The target is a flagellar basal body rod protein, a component of the drive shaft of the bacterial flagellum. Its site is a long, largely nonpolar face formed by two helices, with a short loop at one end.

The target sequence, which may be one domain of the protein, is MSISGILNTATSGMLAQQVRVSNVASNIANADTPGYRRLNTDLSADGAGVTATTARSTQEPVTPDVSNVDPLQEMTEMIGAHQAFAANAKVFEAGADMWDMLMSIKRD

The starting design, a 63-residue minibinder with three helices, is DEEKKKKIKEKIEEIKKEIEEAEKADTELSKNLIKFLKAELDVYEAVLEKNDPDIMDIFLKAL

Structure prediction before any mutation:
Amino acid sequence: MSISGILNTATSGMLAQQVRVSNVASNIANADTPGYRRLNTDLSADGAGVTATTARSTQEPVTPDVSNVDPLQEMTEMIGAHQAFAANAKVFEAGADMWDMLMSIKRD
Amino acid sequence: DEEKKKKIKEKIEEIKKEIEEAEKADTELSKNLIKFLKAELDVYEAVLEKNDPDIMDIFLKAL
């Protein structure tokens, strides 16, 4: 376990949650766009970090004059992204505090 | 309906203030927070623009 590894992992997690929320914004903006297929955010482990991948849903809208966006699903995504961002931010802050403590000891 | 819009606008202003506060710091954490807050701002601006009472109700529950 390294402090820099902790910081990098938490940073990748925060950026992944930003992507998630950006896709929610796009989906809501197009919720009434005929034929629109929602943007999915796929999160995957990538070494020590997380990678967010944006993909257009393969699911077709119920009719060609609506979208397949479900605002309740989008709100749930946003809550999850907010919670995950906060968790990664707390890990980052803890890692930064450990780094500061280590640096003060090494200065001796 | 107008009350719902007002609450969404208040959230938008709250997020803008959070961005301004985060901009005062010059840390890696504050830079990532700003990116996330800007994405969150885009969600609420989209909710307001849609002006759909059902969508607004859903997102007001998240507040």

All structures and binding effects described here are predicted by computation, and none comes from an experiment.

On the target, Thr11, Met14, Phe85 and Phe92 lie toward one end of the site, Val21 and Met78 near the middle, and Ile28, Pro71 and the loop residue Asp32 toward the other end. The binder meets them with its second and third helices. Each round makes one or more replacements in the template, the best design so far, and is judged against it.

What happens when binder Ala46, in the second helix, is changed to Asn? Predicted affinity rises. Alanine offers only nonpolar contact with target Ile28 and Ala29. Asparagine still touches Ile28 and adds a hydrogen bond to the backbone of target Ala25, which probably accounts for the gain. Asn46 enters the template.

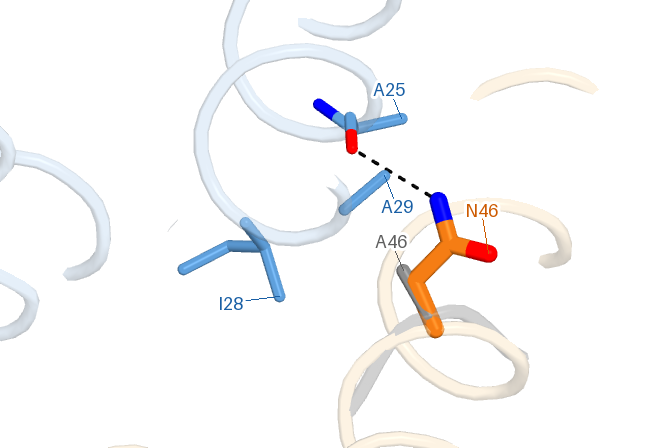
Ala46 to Asn beside target Ala25, Ile28 and Ala29, with the old side chain gray, the new one orange and target residues blue. Throughout, dashed lines are the polar contacts of just the one model drawn; the discussion ignores those that don't recur across predictions.

How does the binder fare with Asn32 to Val, Glu40 to Trp, Tyr44 to Phe and Ala62 to Trp? The modelled interaction gets much weaker. Val32 adds contact with target Leu15 and Phe85, and both tryptophans lie against target His82. However, position 44 leaves target Met78, and binder Leu29 and Phe36 lose target Ala89 and His82, respectively. The bulky rings may displace their neighbors, but no single replacement can be blamed.

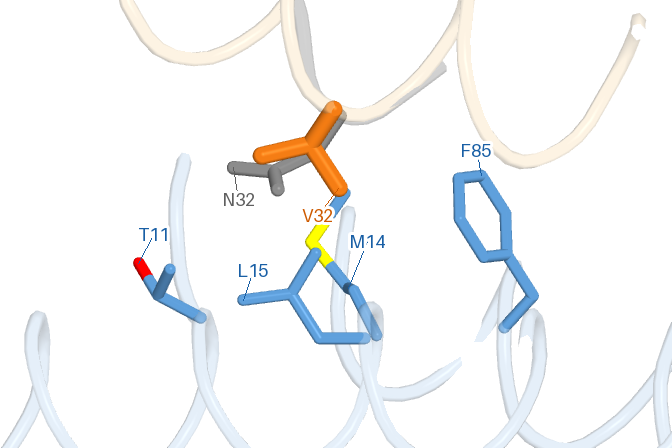
Asn32 to Val, with target Thr11, Met14, Leu15 and Phe85.

What comes of Glu28 to Asp, Val43 to Tyr, Tyr44 to His and Ala62 to Thr in the binder? Together they are predicted to be severely damaging, and no reliable bound structure emerges. In the template, Val43 nestles among target Val24, Ala25 and Met78. Tyrosine may be too large for that space, though this is only a guess with the other replacements present.

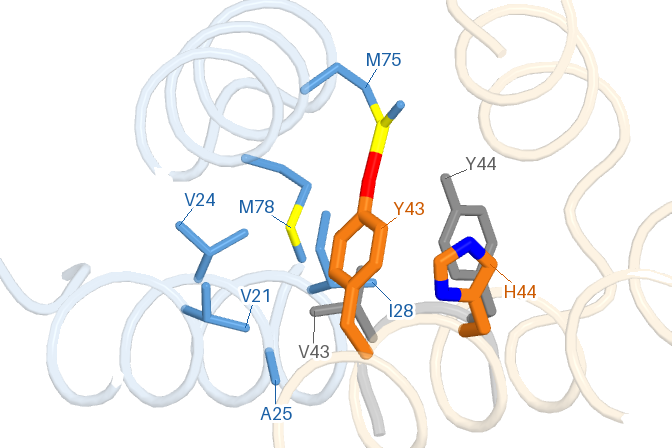
Val43 to Tyr and Tyr44 to His, with target Val21, Val24, Ala25, Ile28, Met75 and Met78.

What is the effect of binder Asn32 to Phe, Leu33 to Glu, Lys50 to Ile and Asp52 to Asn? This round is predicted to strengthen binding. Asn32 touches only target Met14, whereas the phenylalanine ring also reaches Thr11, Leu15, Phe85 and Phe92, a mostly nonpolar patch. Glu33 keeps leucine's contact with target Phe85.

At the other end, Lys50 gives up a salt bridge to target Asp32 and a hydrogen bond to the backbone of target Ala29. Ile50 rests against target Ala31 and Asp32, while Asn52, in a binder loop, makes a new hydrogen bond to that aspartate. Making position 52 neutral may also remove repulsion between acids. The credit cannot be divided, and all four replacements are carried forward.

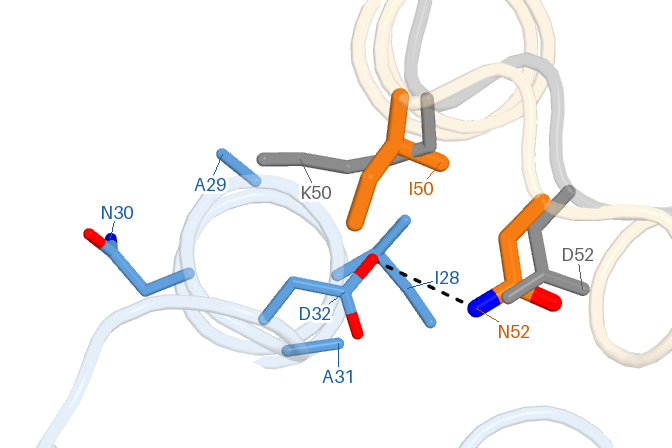
Lys50 to Ile and Asp52 to Asn, with target Ile28 through Asp32.

What does Phe59 to Asp do in the binder's third helix? Predicted affinity falls sharply. The ring lies among target Ile28, Glu74, Met75 and Met78, while aspartate finds no lasting contact. A short, charged side chain presumably leaves this greasy hollow empty and may be repelled by Glu74.

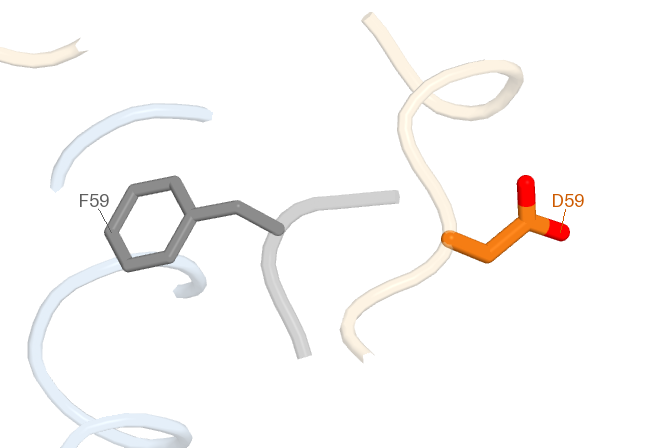
Phe59 to Asp, with the earlier binder overlaid on the new pose.

How do Glu33 to Ser, Val43 to Lys, Ile58 to Met and Phe59 to Trp affect the binder? The result is a far poorer predicted binder that sits differently on the target. Lys43 leaves valine's site for target Gln18 and Phe85, Met58 abandons target Pro71 and Leu72, and Trp59 moves to target Val21 and His82. A charge at 43 or extra bulk at 59 could plausibly disrupt the original fit.

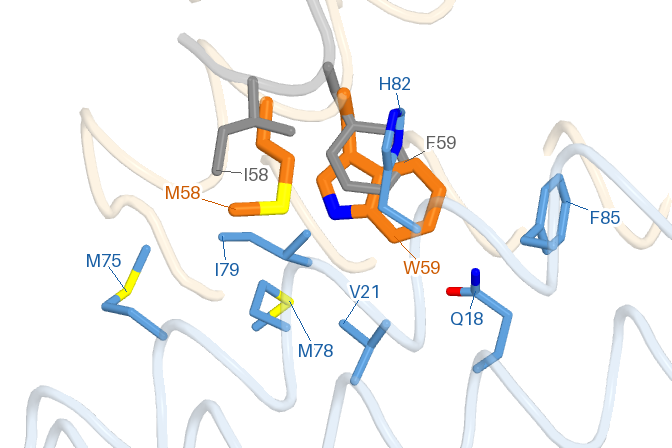
Phe59 to Trp and Ile58 to Met, with the earlier binder overlaid on the new pose, near target Val21, Met78, Ile79 and His82.

What follows from Ile55 to Leu, also in the binder's third helix? The modelled interaction gets weaker. Leucine keeps isoleucine's contact with target Pro71 and adds target Ile28, which binder Asn46 and Val47 now touch too. Binder Ile50 loses target Ala31, but the contacts do not clearly explain the decline.

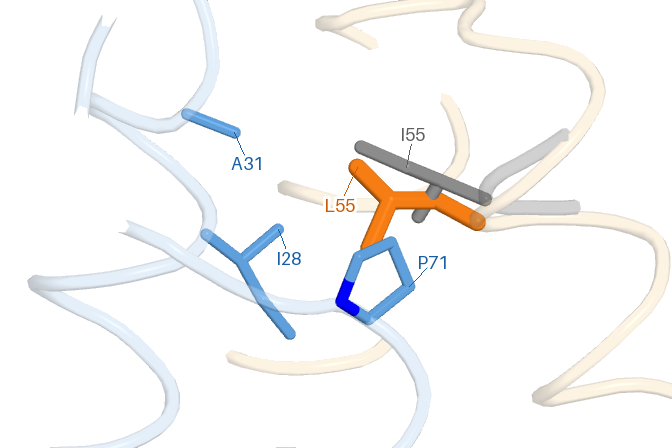
Ile55 to Leu, with target Ile28, Ala31 and Pro71.

Where do Ala39 to Thr, Glu40 to Phe, Tyr44 to Glu and Ile55 to Gln leave the binder? They are predicted to weaken binding greatly. Thr39 gains a hydrogen bond to target Gln18, and Phe40 touches target Met78 and His82. Yet Glu44 loses Met78, Gln55 only grazes target Pro71, and binder Phe32 parts from target Phe92. The lost nonpolar contact may outweigh the additions.

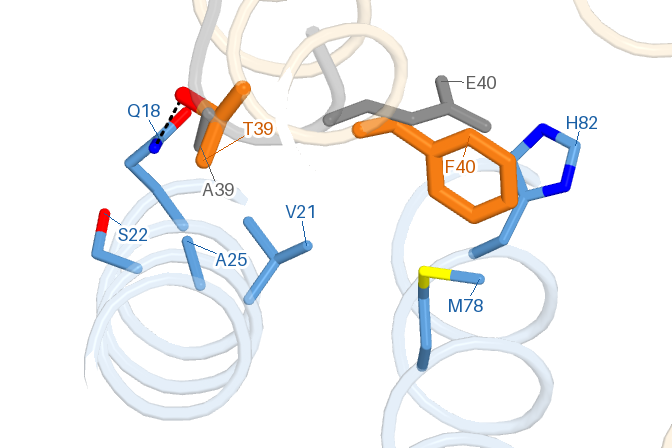
Ala39 to Thr and Glu40 to Phe, with target Gln18, Val21, Ser22, Met78 and His82.

What about Lys7 to Leu, Lys35 to Pro and Met56 to Ile in the binder? The combination is predicted to be advantageous. Positions 7 and 56 have no stable target contact before or after, and Pro35, like the lysine, merely brushes target Gln18. Elsewhere, binder Leu29 gains target Glu93 and binder Glu40 gains target Val21. A subtle shift in the binder's shape may be responsible, but direct contacts do not explain the gain. All three replacements join the template.

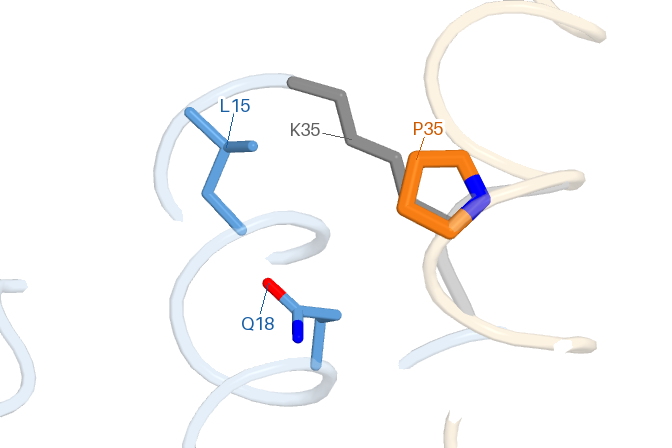
Lys35 to Pro, with target Leu15 and Gln18.

How does the binder respond to Leu29 to Glu, Phe32 to Ile, Ile50 to Phe and Lys61 to Gln? Predicted affinity drops steeply, and the binder adopts another pose. Glu29 loses leucine's contacts with target Met14, Ala89, Phe92 and Glu93. Ile32 ends up at target Trp99, and Phe50 moves from the loop to target Gln18, Val21 and Ser22. Altering both 29 and 32 may remove the anchor at their end of the site.

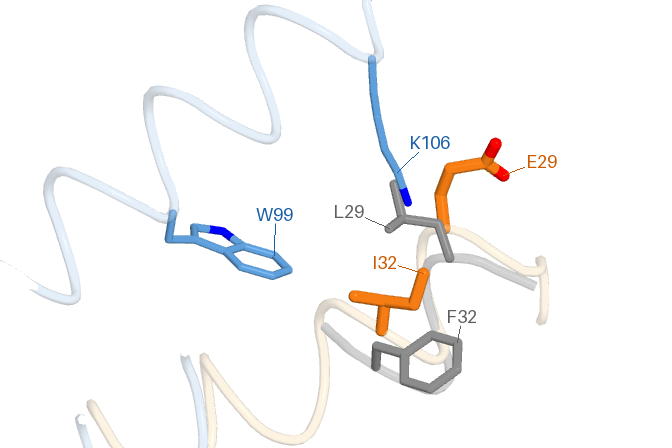
Phe32 to Ile and Leu29 to Glu, with the earlier binder overlaid on the new pose, near target Trp99 and Lys106.

Do binder Asp1 to Ser, Glu28 to Pro, Tyr44 to Phe and Lys61 to Leu make a difference? They are predicted to be tolerated, with little net change. Pro28 keeps target Phe92, Phe44 keeps target Met78, Leu61 makes firmer contact with target Met75, and position 1 stays off the interface. Tyrosine's hydroxyl at 44 seems dispensable here. The template stays as it is.

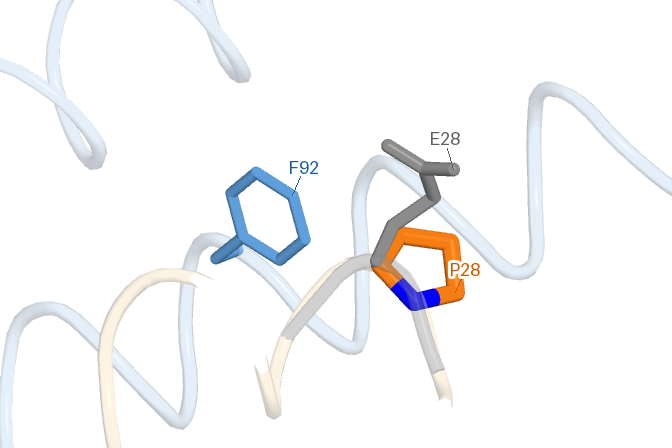
Glu28 to Pro, with target Phe92.

What results from Leu29 to Pro, Ala39 to Asp, Ile50 to Val and Phe59 to Met in the binder? Predicted affinity falls. Asp39 adds a hydrogen bond to target Gln18, and Val50 trades target Ala31 and Asp32 for Ala29. Of their former target partners, Pro29 retains only Phe92 and Met59 only Met75. The new hydrogen bond apparently cannot make up for thinner nonpolar coverage.

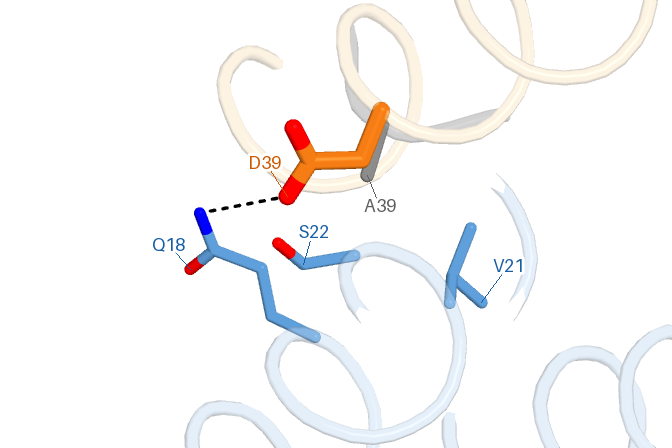
Ala39 to Asp, with target Gln18, Val21 and Ser22.

How does a binder with Phe32 to Ile, Phe36 to Tyr, Ile58 to Val and Phe59 to Tyr compare? It is a much poorer predicted binder and cannot be placed on the target with confidence. In the template, Phe36 spans target Gln17, Gln18, Val21, Ala81, His82 and Phe85. Hydroxyls at 36 and 59 may be hard to bury, and the smaller residues at 32 and 58 may leave gaps, but these effects cannot be separated.

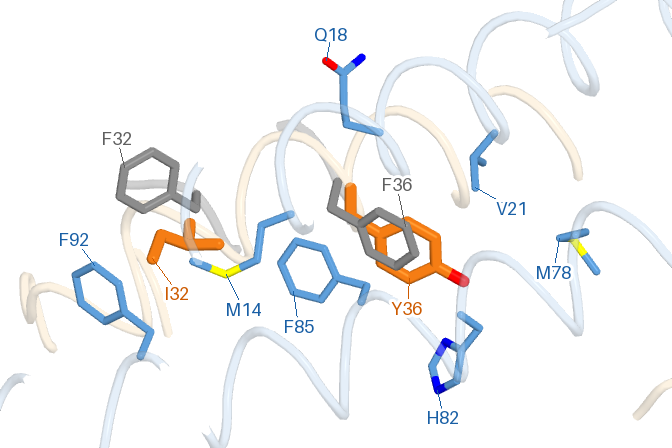
Phe36 to Tyr and Phe32 to Ile, with the variant overlaid on the earlier pose, near target Met14, Val21, His82 and Phe85.

What does binder Phe32 to Tyr do by itself? The modelled interaction is essentially unchanged. Tyrosine touches target Thr11, Met14, Leu15 and Phe92 just as phenylalanine does, suggesting that the ring does the work and the hydroxyl has room. The template keeps Phe32.

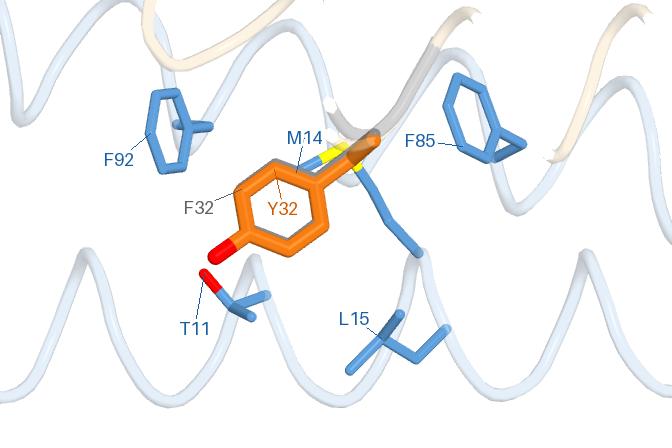
Phe32 to Tyr, with target Thr11, Met14, Leu15, Phe85 and Phe92.

And how does binder Phe59 to Glu turn out? It is predicted to be highly damaging. Glutamate only skims target Met75, Met78 and Ile79, losing the ring's contacts with Ile28 and Glu74. It is longer than aspartate but also fares badly, supporting the inference that this hollow needs nonpolar bulk and does not suit an acid.

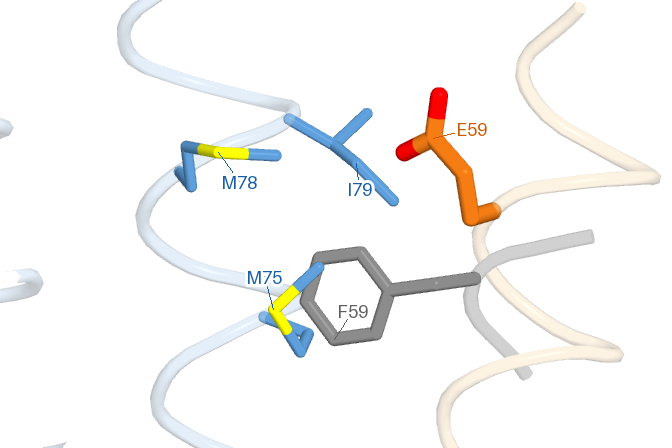
Phe59 to Glu, with the earlier binder overlaid on the new pose, near target Met75, Met78 and Ile79.

What happens with Glu28 to Ile, Phe32 to Lys, Glu40 to Val and Val47 to Gly in the binder? This round is predicted to weaken binding. Ile28 keeps target Phe92, and Lys32 retains the ring's target partners except Leu15. Val40 cannot make glutamate's hydrogen bond to target His82, and the unchanged Phe59 loses target Glu74 and Met78. Glycine may also loosen the second helix, so several causes are possible.

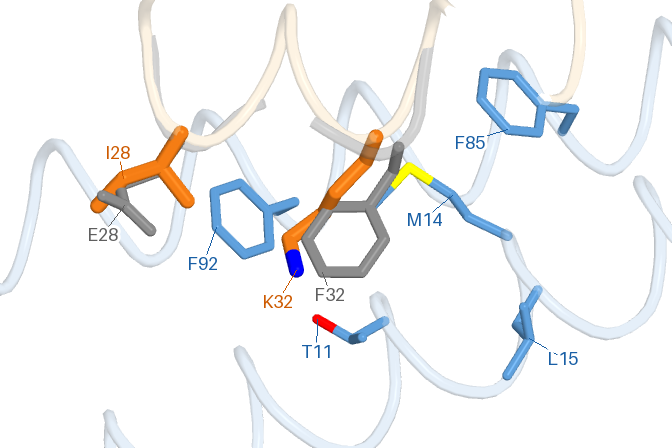
Phe32 to Lys and Glu28 to Ile, with target Thr11, Met14, Leu15, Phe85 and Phe92.

What is the outcome of binder Glu33 to Asp, Phe36 to Leu, Glu40 to Thr and Phe59 to Glu? Predicted affinity plunges, leaving no dependable model of the complex. Leucine might underfill the space of Phe36 between target Val21 and Phe85. However, Glu59 alone causes a large predicted loss, so this round says little about the other replacements.

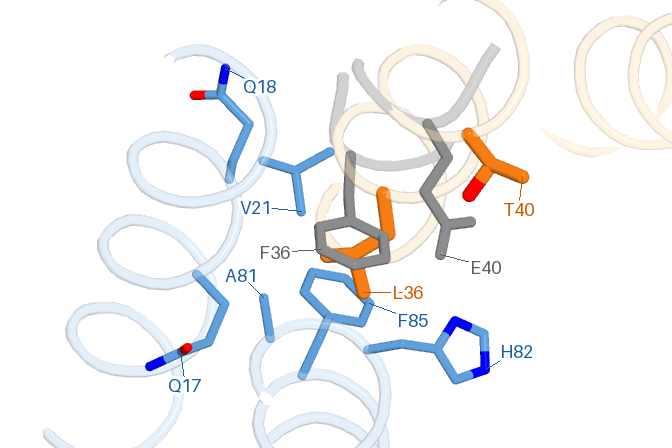
Phe36 to Leu and Glu40 to Thr, with the variant overlaid on the earlier pose, near target Gln18, Val21, His82 and Phe85.

How do Leu29 to Phe, Ile50 to His and Phe59 to Leu play out in the binder? The modelled interaction becomes far weaker. His50 adds a hydrogen bond to target Asp32, and Phe29 keeps most of leucine's contacts, but Leu59 touches only target Met75. Binder Glu28 and Phe32 also lose target Phe92, and binder Glu33 loses target Phe85. The larger residue at 29 may push its neighbors away while the smaller one at 59 leaves a gap.

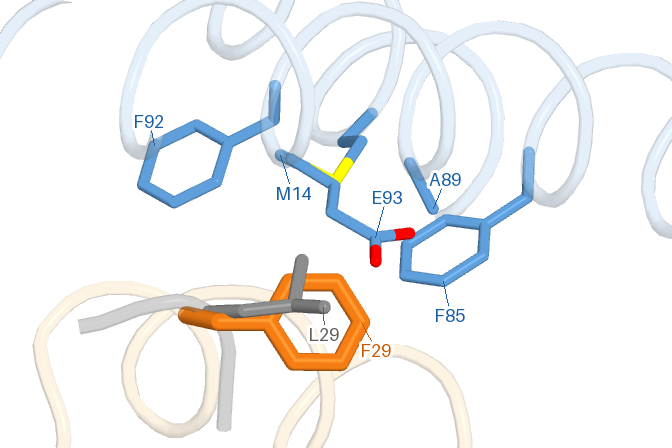
Leu29 to Phe, with target Met14, Phe85, Ala89, Phe92 and Glu93.

The best design overall is the template from round nine, a far better predicted binder than the starting design, with a confidently modelled interface. It carries Lys7 to Leu, Asn32 to Phe, Leu33 to Glu, Lys35 to Pro, Ala46 to Asn, Lys50 to Ile, Asp52 to Asn and Met56 to Ile.

Its sequence is DEEKKKLIKEKIEEIKKEIEEAEKADTELSKFEIPFLKAELDVYENVLEINNPDIIDIFLKAL

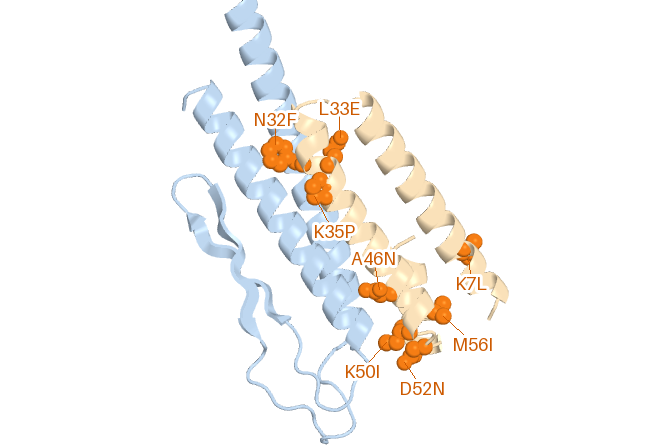
The whole final complex, with the target pale blue, the binder pale orange and side chains that differ from the start as orange spheres.

For this target, the predictions favor a binder with a row of well-fitted nonpolar side chains. The clearest case is Phe59, against target Ile28, Met75 and Met78, since every design that replaces it fares worse. Position 32 suits Phe or Tyr over target Met14 and Phe92, with Leu29 alongside, and Ile is preferred to Leu at 55, by target Pro71. Phe36, Val43 and Ile58 complete the row, although they are only ever replaced in combination.

Polar groups are favored where they find a partner: Asn46 at the backbone of target Ala25 and, less certainly, Asn52 at target Asp32 and Glu40 at target His82. The predictions argue against acids at 59 and, more tentatively, against bulky or charged residues at 43 and against giving up nonpolar contact for an extra hydrogen bond.